Mutating a minibinder against an Acetobacterium DUF1492 protein

A lone tyrosine stands out in the binding site of this target, a DUF1492 domain-containing protein from Acetobacterium, with nonpolar and acidic side chains around it. The binder is a helical protein of 94 residues. Nothing here is measured: every structure and outcome is a computer prediction.

Target, possibly one domain of the protein: MQKQIRAEIEECVRERIRIKAFLDTVKMPKLRTVLQLTYIECLDVDEIAIRLDYCSRQIQRLQDQALDLLET

Starting binder: SEFEKTIKEALKLIEIIEKLFKKGEIKEGAKLAEKNLKFVKKFREKMKKNGASKKRIKKLNKIISALKGILFMVKIGSSPKNIVKNMEKQRKRL

A model of the two together, with the target as the first chain:
């Protein structure tokens, strides 16, 4: 049981590191930050808006811009 | 109405996608998300051409953004568990 819990924590940490390394390749700082808050910290639009002192509509636009940029 | 039927179908497919990720079926979930995204994008353009209200277009945009986020998480190698966590967090805006 302790080994399974530790393994799950270690995998979670490795996943966050991998995702952060990918997001560090995003050159535009605002887009990188919004993606980090959305997909690493799992904040919704309203929480991100409060964190960054933007309106929620601006956060939605930044999220859409980031996703469109990275869409293949 | 055609709009309400389409929204219900798109949201039902999102529920199925979430269930696929809960089962660890990442490829199947991603394929369904891609199909749903293409369908809703095409429907949004039809609704824009037909003069749909801003409220209706906003609803379609939220669904499209959710599907793009799912595909992004698959692309960057998020685990099925993390994808489901994100989907549950974002569901309140749909």
């Amino acid at each position: 049981m302790q080994k399974q819990i530790r393994a799950e924590i270690e995998e979670c940490v490795r996943e966050r590191i991998r995702i952060k390394a990918f997001l560090d390749t995003v050159k535009m700082p605002k887009l990188r930050t919004v993606l980090q808050l959305t997909y690493i910290e799992c904040l919704d639009v309203d929480e991100i808006a409060i964190r960054l002192d933007y309106c929620s509509r601006q956060i939605q636009r930044l999220q859409d811009q980031a996703l469109d940029l990275l869409e293949t | 109405s055609e709009f309400e039927k389409t929204i219900k179908e798109a949201l039902k497919l999102i529920e199925i996608i979430e269930k696929l990720f809960k089962k660890g079926e990442i490829k199947e979930g991603a394929k369904l998300a891609e199909k749903n995204l293409k369908f809703v994008k095409k429907f949004r353009e039809k609704m824009k051409k037909n003069g749909a209200s801003k409220k209706r277009i906003k609803k379609l945009n939220k669904i499209i953004s959710a599907l793009k986020g799912i595909l992004f998480m698959v692309k960057i190698g998020s685990s099925p568990k993390n994808i489901v966590k994100n989907m549950e967090k974002q569901r309140k805006r749909l």

Each mutant is made from the current lead, the best design so far, and compared with it. Mutations are always in the binder.

1. Problem: How does the starting design respond to K41R with I76W?

Solution: Predicted affinity is lower. Arginine keeps the salt bridge to target E71, while tryptophan adds target L23 and Y39 to isoleucine's partners, I19 and F22. However, binder K75 and S79 each lose a hydrogen bond. The large ring may displace its neighbours, though either mutation could be responsible.

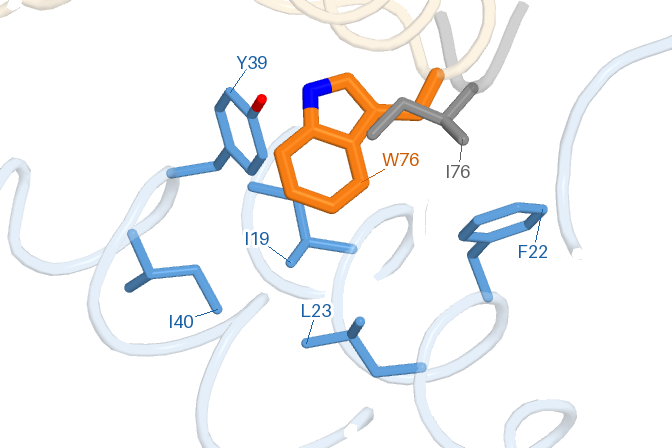
I76W beside target I19, F22, L23 and Y39, with the old side chain gray, the new one orange and target residues blue. These views use one predicted model apiece and draw its polar contacts as dashes; the text follows the consensus of the predictions, so the two can differ.

2. Problem: What follows from K68R in helix 3 and N86A in helix 4?

Solution: The mutant scores level with the current lead. Arginine retains target L67 and D68 and also pairs with E71, but binder K41 loses that partner. Alanine gives up asparagine's packing against target Y39 and C42. Gains and losses may cancel.

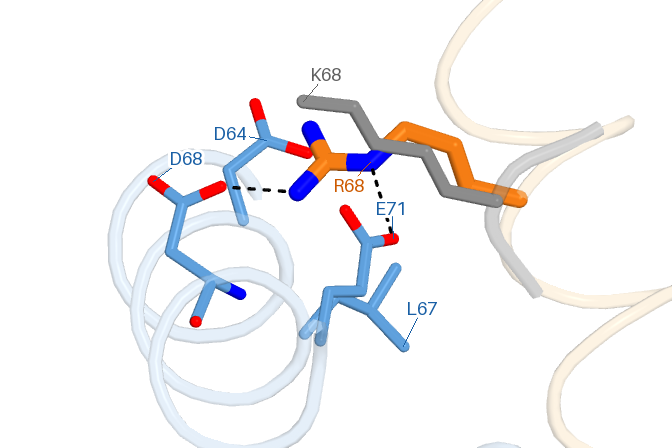
K68R with target D64, L67, D68 and E71.

3. Problem: What do F72M and K89V do together?

Solution: Predicted affinity is about unchanged. Methionine keeps target F22, Y39 and L67 but lets go of L35 and L70. Valine touches only target D44, forfeiting lysine's salt bridge to E47. The lost contacts appear dispensable.

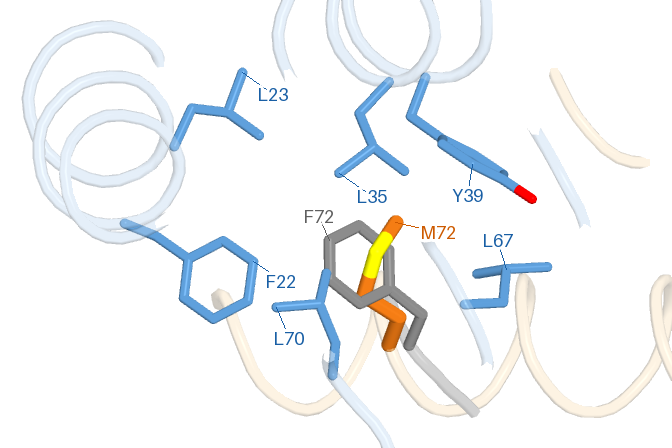
F72M among target F22, L35, Y39, L67 and L70.

4. Problem: How does exchanging charges in helix 2, through K27E and E45K, fare?

Solution: It scores on a par with the current lead. Neither position holds a lasting contact with the target before or after, and net charge is preserved.

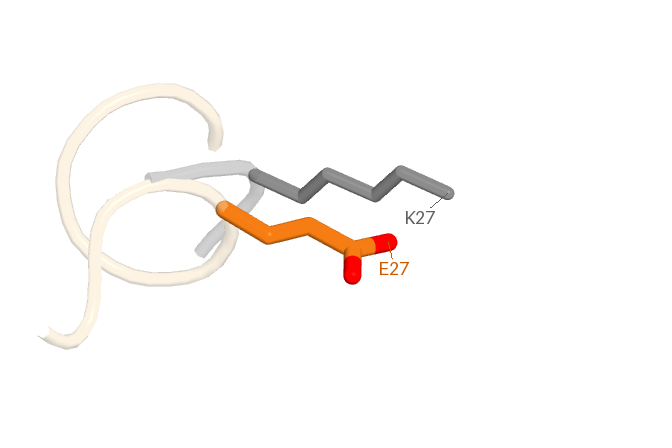
K27E, with no target residue near enough to draw.

5. Problem: What happens with F72A?

Solution: Predicted affinity is higher, and this mutant becomes the current lead. Phenylalanine lay against target F22, L35, Y39, L67 and L70, whereas alanine only grazes the last two. Binder K75 now reaches target F22, binder I76 reaches L70, and binder K89 hydrogen-bonds to the C42 backbone, although binder R93 loses its salt bridge to D46. Removing the ring may let helix 3 settle more comfortably.

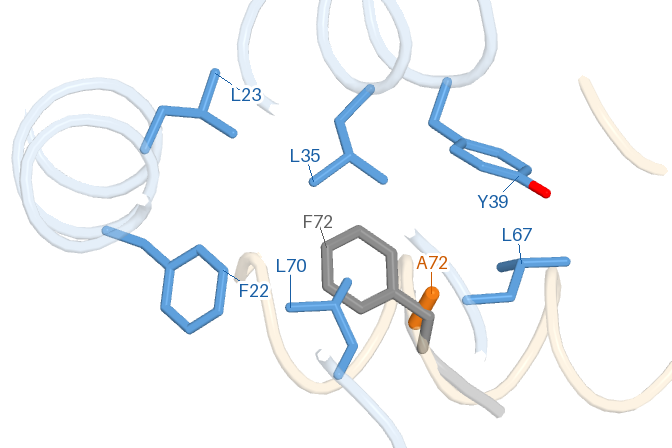
F72A facing target F22, L35, Y39, L67 and L70.

6. Problem: Where does K41N rank?

Solution: Far below the current lead. Lysine in helix 2 forms a salt bridge with target E71, while the shorter, neutral asparagine finds no stable partner. That charge pair seems important.

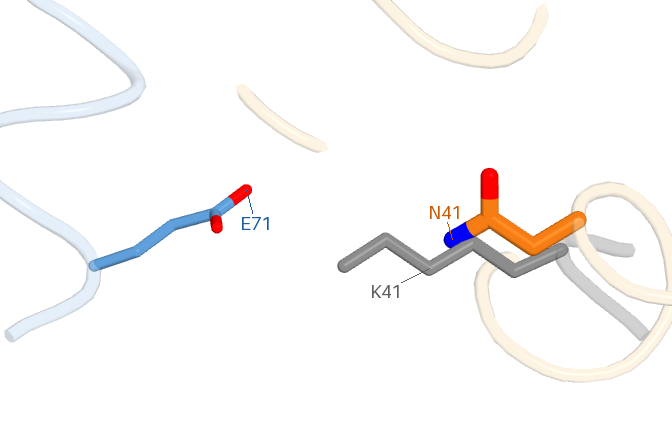
K41N and target E71.

7. Problem: What is the effect of K68E?

Solution: Predicted affinity is much lower, and the binder cannot be placed reliably. In the current lead, lysine rests against target L67 and pairs with both D68 and E71. Glutamate would presumably repel those acids.

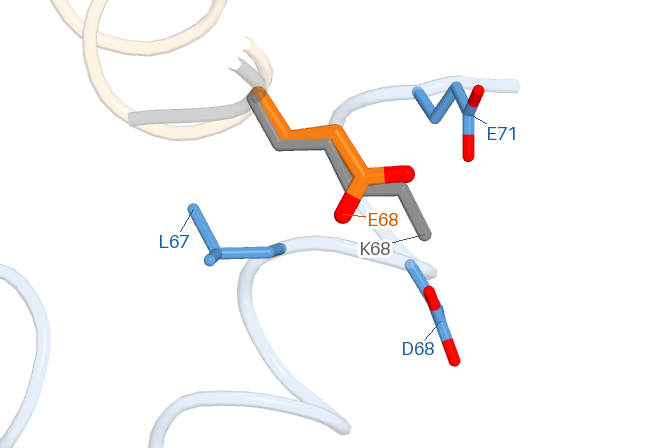
K68E laid onto the earlier design's pose, with target L67, D68 and E71.

8. Problem: How does S65T, in helix 3, compare?

Solution: It scores above the current lead and replaces it. Serine and threonine both just brush target D64 and L67, so the contacts do not explain the gain.

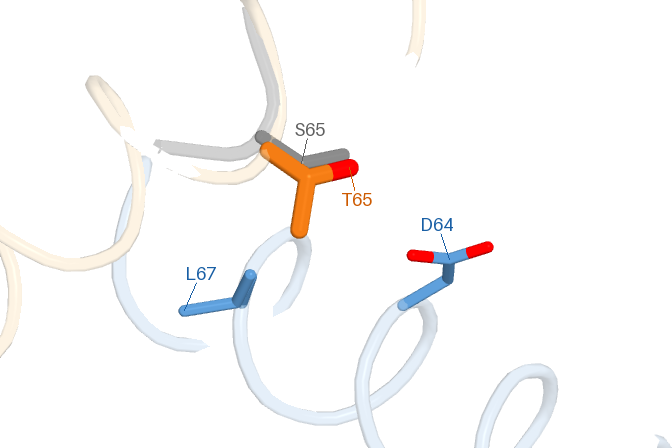
S65T near target D64 and L67.

9. Problem: What comes of combining K68V with S79K?

Solution: Predicted affinity is far lower, with no dependable binding geometry. Valine cannot supply lysine's salt bridges to target D68 and E71. The loop also loses the serine hydroxyl that bonds to target E15. Either loss could contribute.

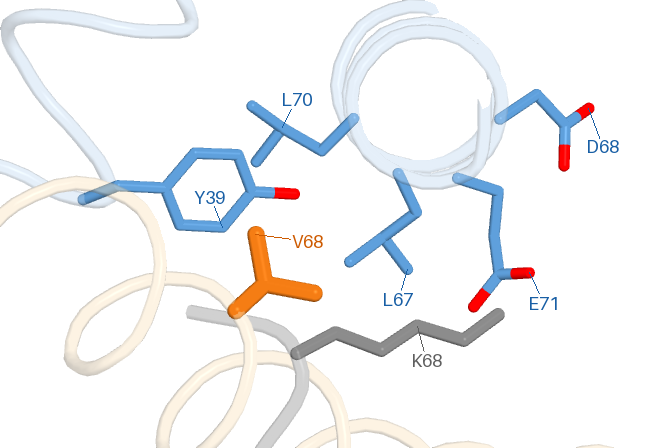
K68V with target L67, D68 and E71.

10. Problem: How do K68D and A72V perform as a pair?

Solution: The mutant scores far below the current lead, and its placement is uncertain. Aspartate would bring negative charge toward target D68 and E71, and valine adds bulk where alanine skims target L67 and L70. Repulsion is a likely cause, but valine's share is unknown.

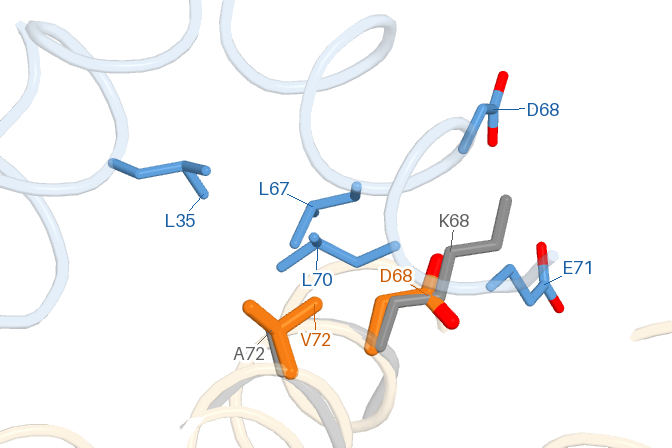
K68D and A72V laid onto the earlier design's pose, with target L67, D68, L70 and E71.

11. Problem: What does I76L, at the end of helix 3, do?

Solution: Predicted affinity is much lower. Isoleucine touches target I19, F22 and L70; leucine keeps only F22 and adds L23. The two are isomers, so shape probably matters here beyond hydrophobicity.

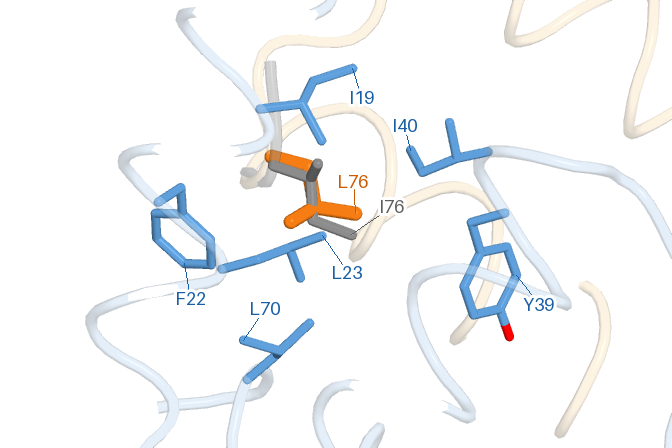
I76L among target I19, F22, L23 and L70.

12. Problem: How does the loop respond to G77R?

Solution: This mutant falls far below the current lead. Glycine's backbone hydrogen bond to target R18 gives way to contact between two positive side chains, and binder N82 loses its bond to target E15. Repulsion and reduced backbone freedom are both plausible causes.

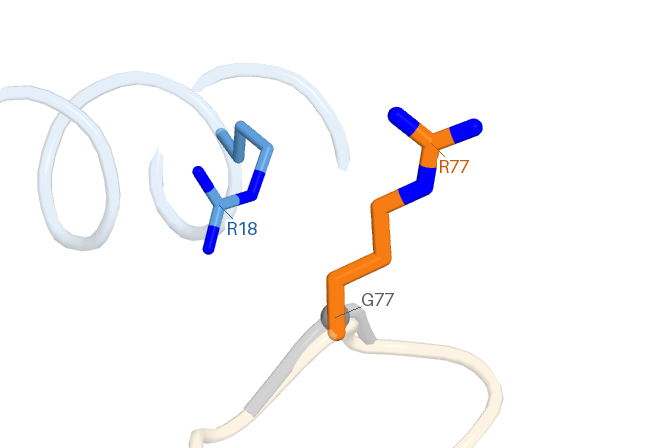
G77R beside target R18.

13. Problem: What results from K68W?

Solution: Predicted affinity is far lower, and no trustworthy arrangement emerges. Tryptophan might cover target L67 as lysine does, but it has no charge to offer D68 and E71.

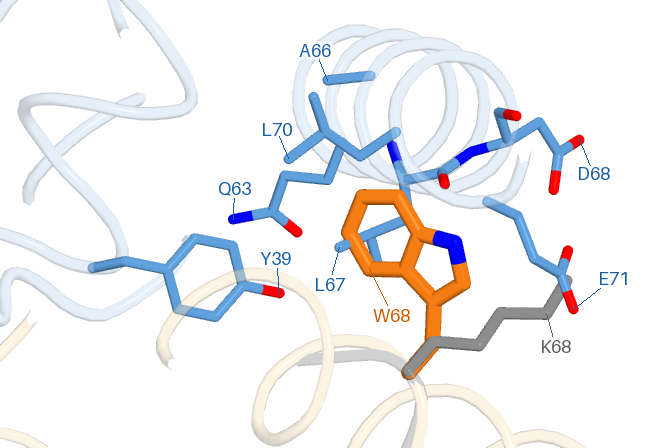
K68W laid onto the earlier design's pose, with target L67, D68 and E71.

14. Problem: Where does A72I stand?

Solution: It scores far below the current lead. Isoleucine presses on target L67 and L70, which alanine hardly meets. Despite some new contacts elsewhere, binder I76 loses target L70, binder S79 and K89 each lose a hydrogen bond, and binder K58 approaches the like-charged target R57. Branched bulk may push the helix out of position.

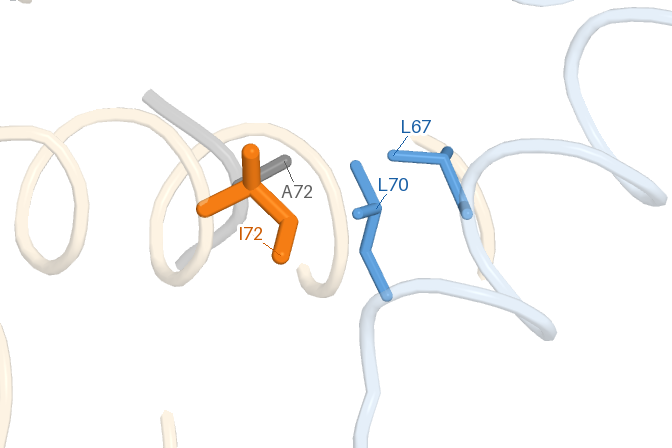
A72I against target L67 and L70.

15. Problem: What do I76M and S78M produce together?

Solution: Predicted affinity is higher, making this the current lead. Binder M76 keeps target F22 and trades I19 and L70 for L35 and Y39. Binder M78 also leans on target Y39, where serine made only glancing contacts nearby. Flexible nonpolar chains around the tyrosine may outweigh contacts lost by binder N86 and K89, but neither mutation can be credited alone.

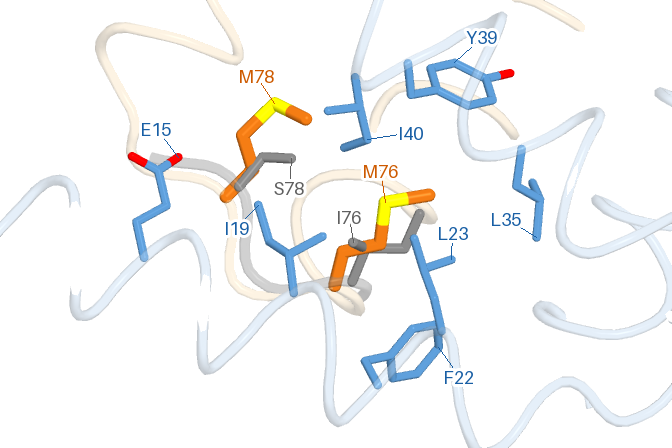
I76M and S78M with target I19, F22, L35 and Y39.

16. Problem: How does G69L, within helix 3, turn out?

Solution: It scores far below the current lead. Glycine scarcely touches target Y39 and L67. Leucine makes firm contact with L67, but binder M76 loses target L35, suggesting that the added bulk wedges the surfaces apart.

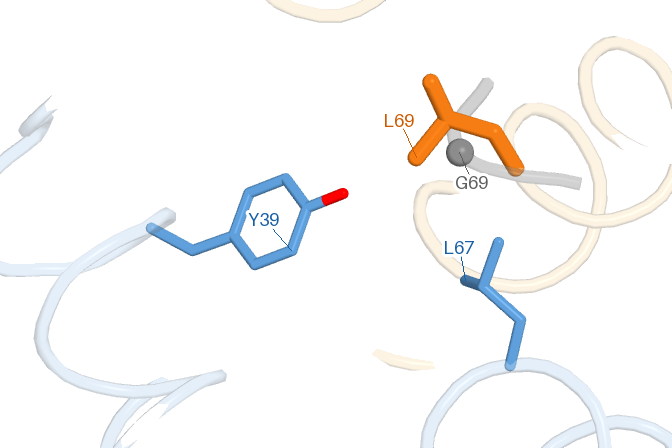
G69L near target Y39 and L67.

17. Problem: What happens when K68E accompanies R93L?

Solution: Predicted affinity is much lower. Glutamate still touches target L67, but both salt bridges vanish and its charge sits beside target E71. Leucine, in helix 4, drops arginine's contact with target D44. The earlier result for K68E alone suggests that charge reversal could account for this.

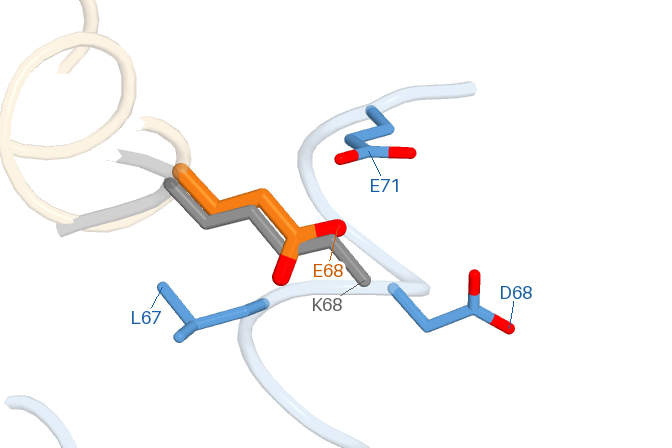
K68E with target L67, D68 and E71.

18. Problem: What is the effect of T65V?

Solution: The mutant scores about even with the current lead, which stays. Valine, like threonine, only brushes target D64 and L67, so the hydroxyl seems unnecessary.

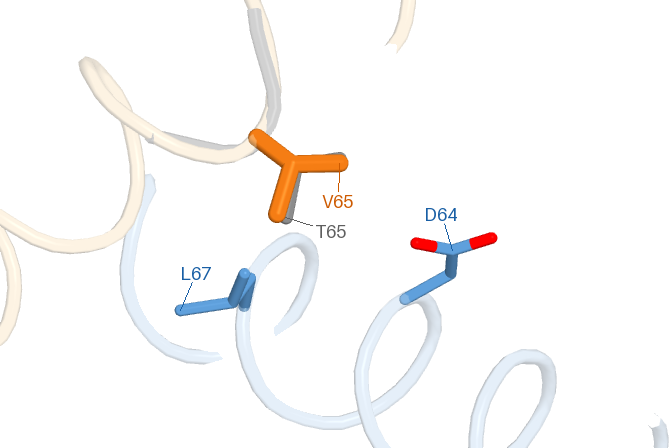
T65V near target D64 and L67.

19. Problem: How does L37F fare alongside S79A?

Solution: Predicted affinity is lower. Phenylalanine in helix 2 lies against target E71, which leucine hardly reached. Alanine keeps the backbone hydrogen bond to target E15 but lacks serine's side-chain bond. That loss, or a ring beside an acid, could be responsible.

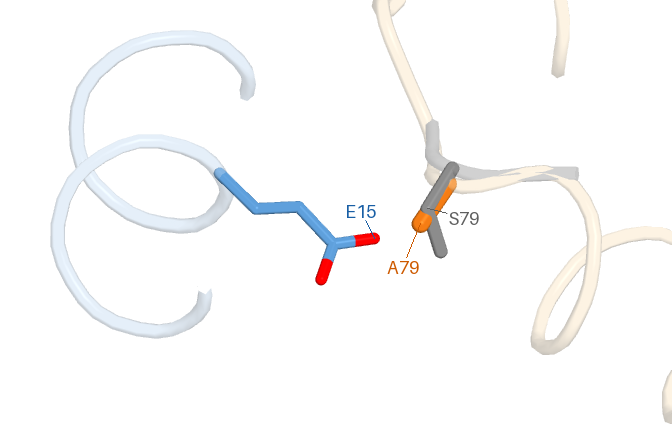
S79A and target E15.

The best design overall is mutant 15, carrying S65T, F72A, I76M and S78M. It scores far above the start, and its interface is predicted with confidence.

Final binder: SEFEKTIKEALKLIEIIEKLFKKGEIKEGAKLAEKNLKFVKKFREKMKKNGASKKRIKKLNKIITALKGILAMVKMGMSPKNIVKNMEKQRKRL

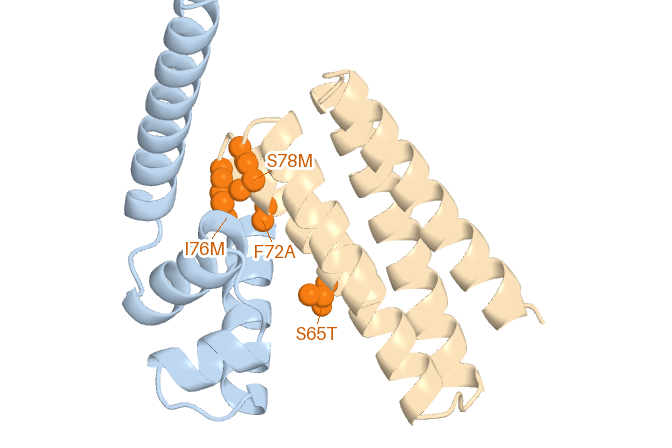
The final complex, target pale blue and binder pale orange, with side chains that differ from the start as orange spheres.

The predictions favor positive charge facing target D68 and E71, supplied by binder K41 and K68. Arginine appears tolerable at binder position 68, while every mutant with an acidic or uncharged residue there scores far lower.

They also favor flexible nonpolar side chains at the centre: binder M76 against target F22, L35 and Y39, with binder M73 and M78 joining it on Y39 and binder K75 on F22. Binder G69 and A72 are best kept small, and binder position 65 accepts threonine or valine. Leucine at 69 or 76 and isoleucine at 72 are changes to avoid.

Finally, the predictions favor preserving the hydrogen bonds from the binder G77 backbone to target R18, and from binder S79 and N82 to target E15. Arginine at binder position 77, facing target R18, is strongly disfavored.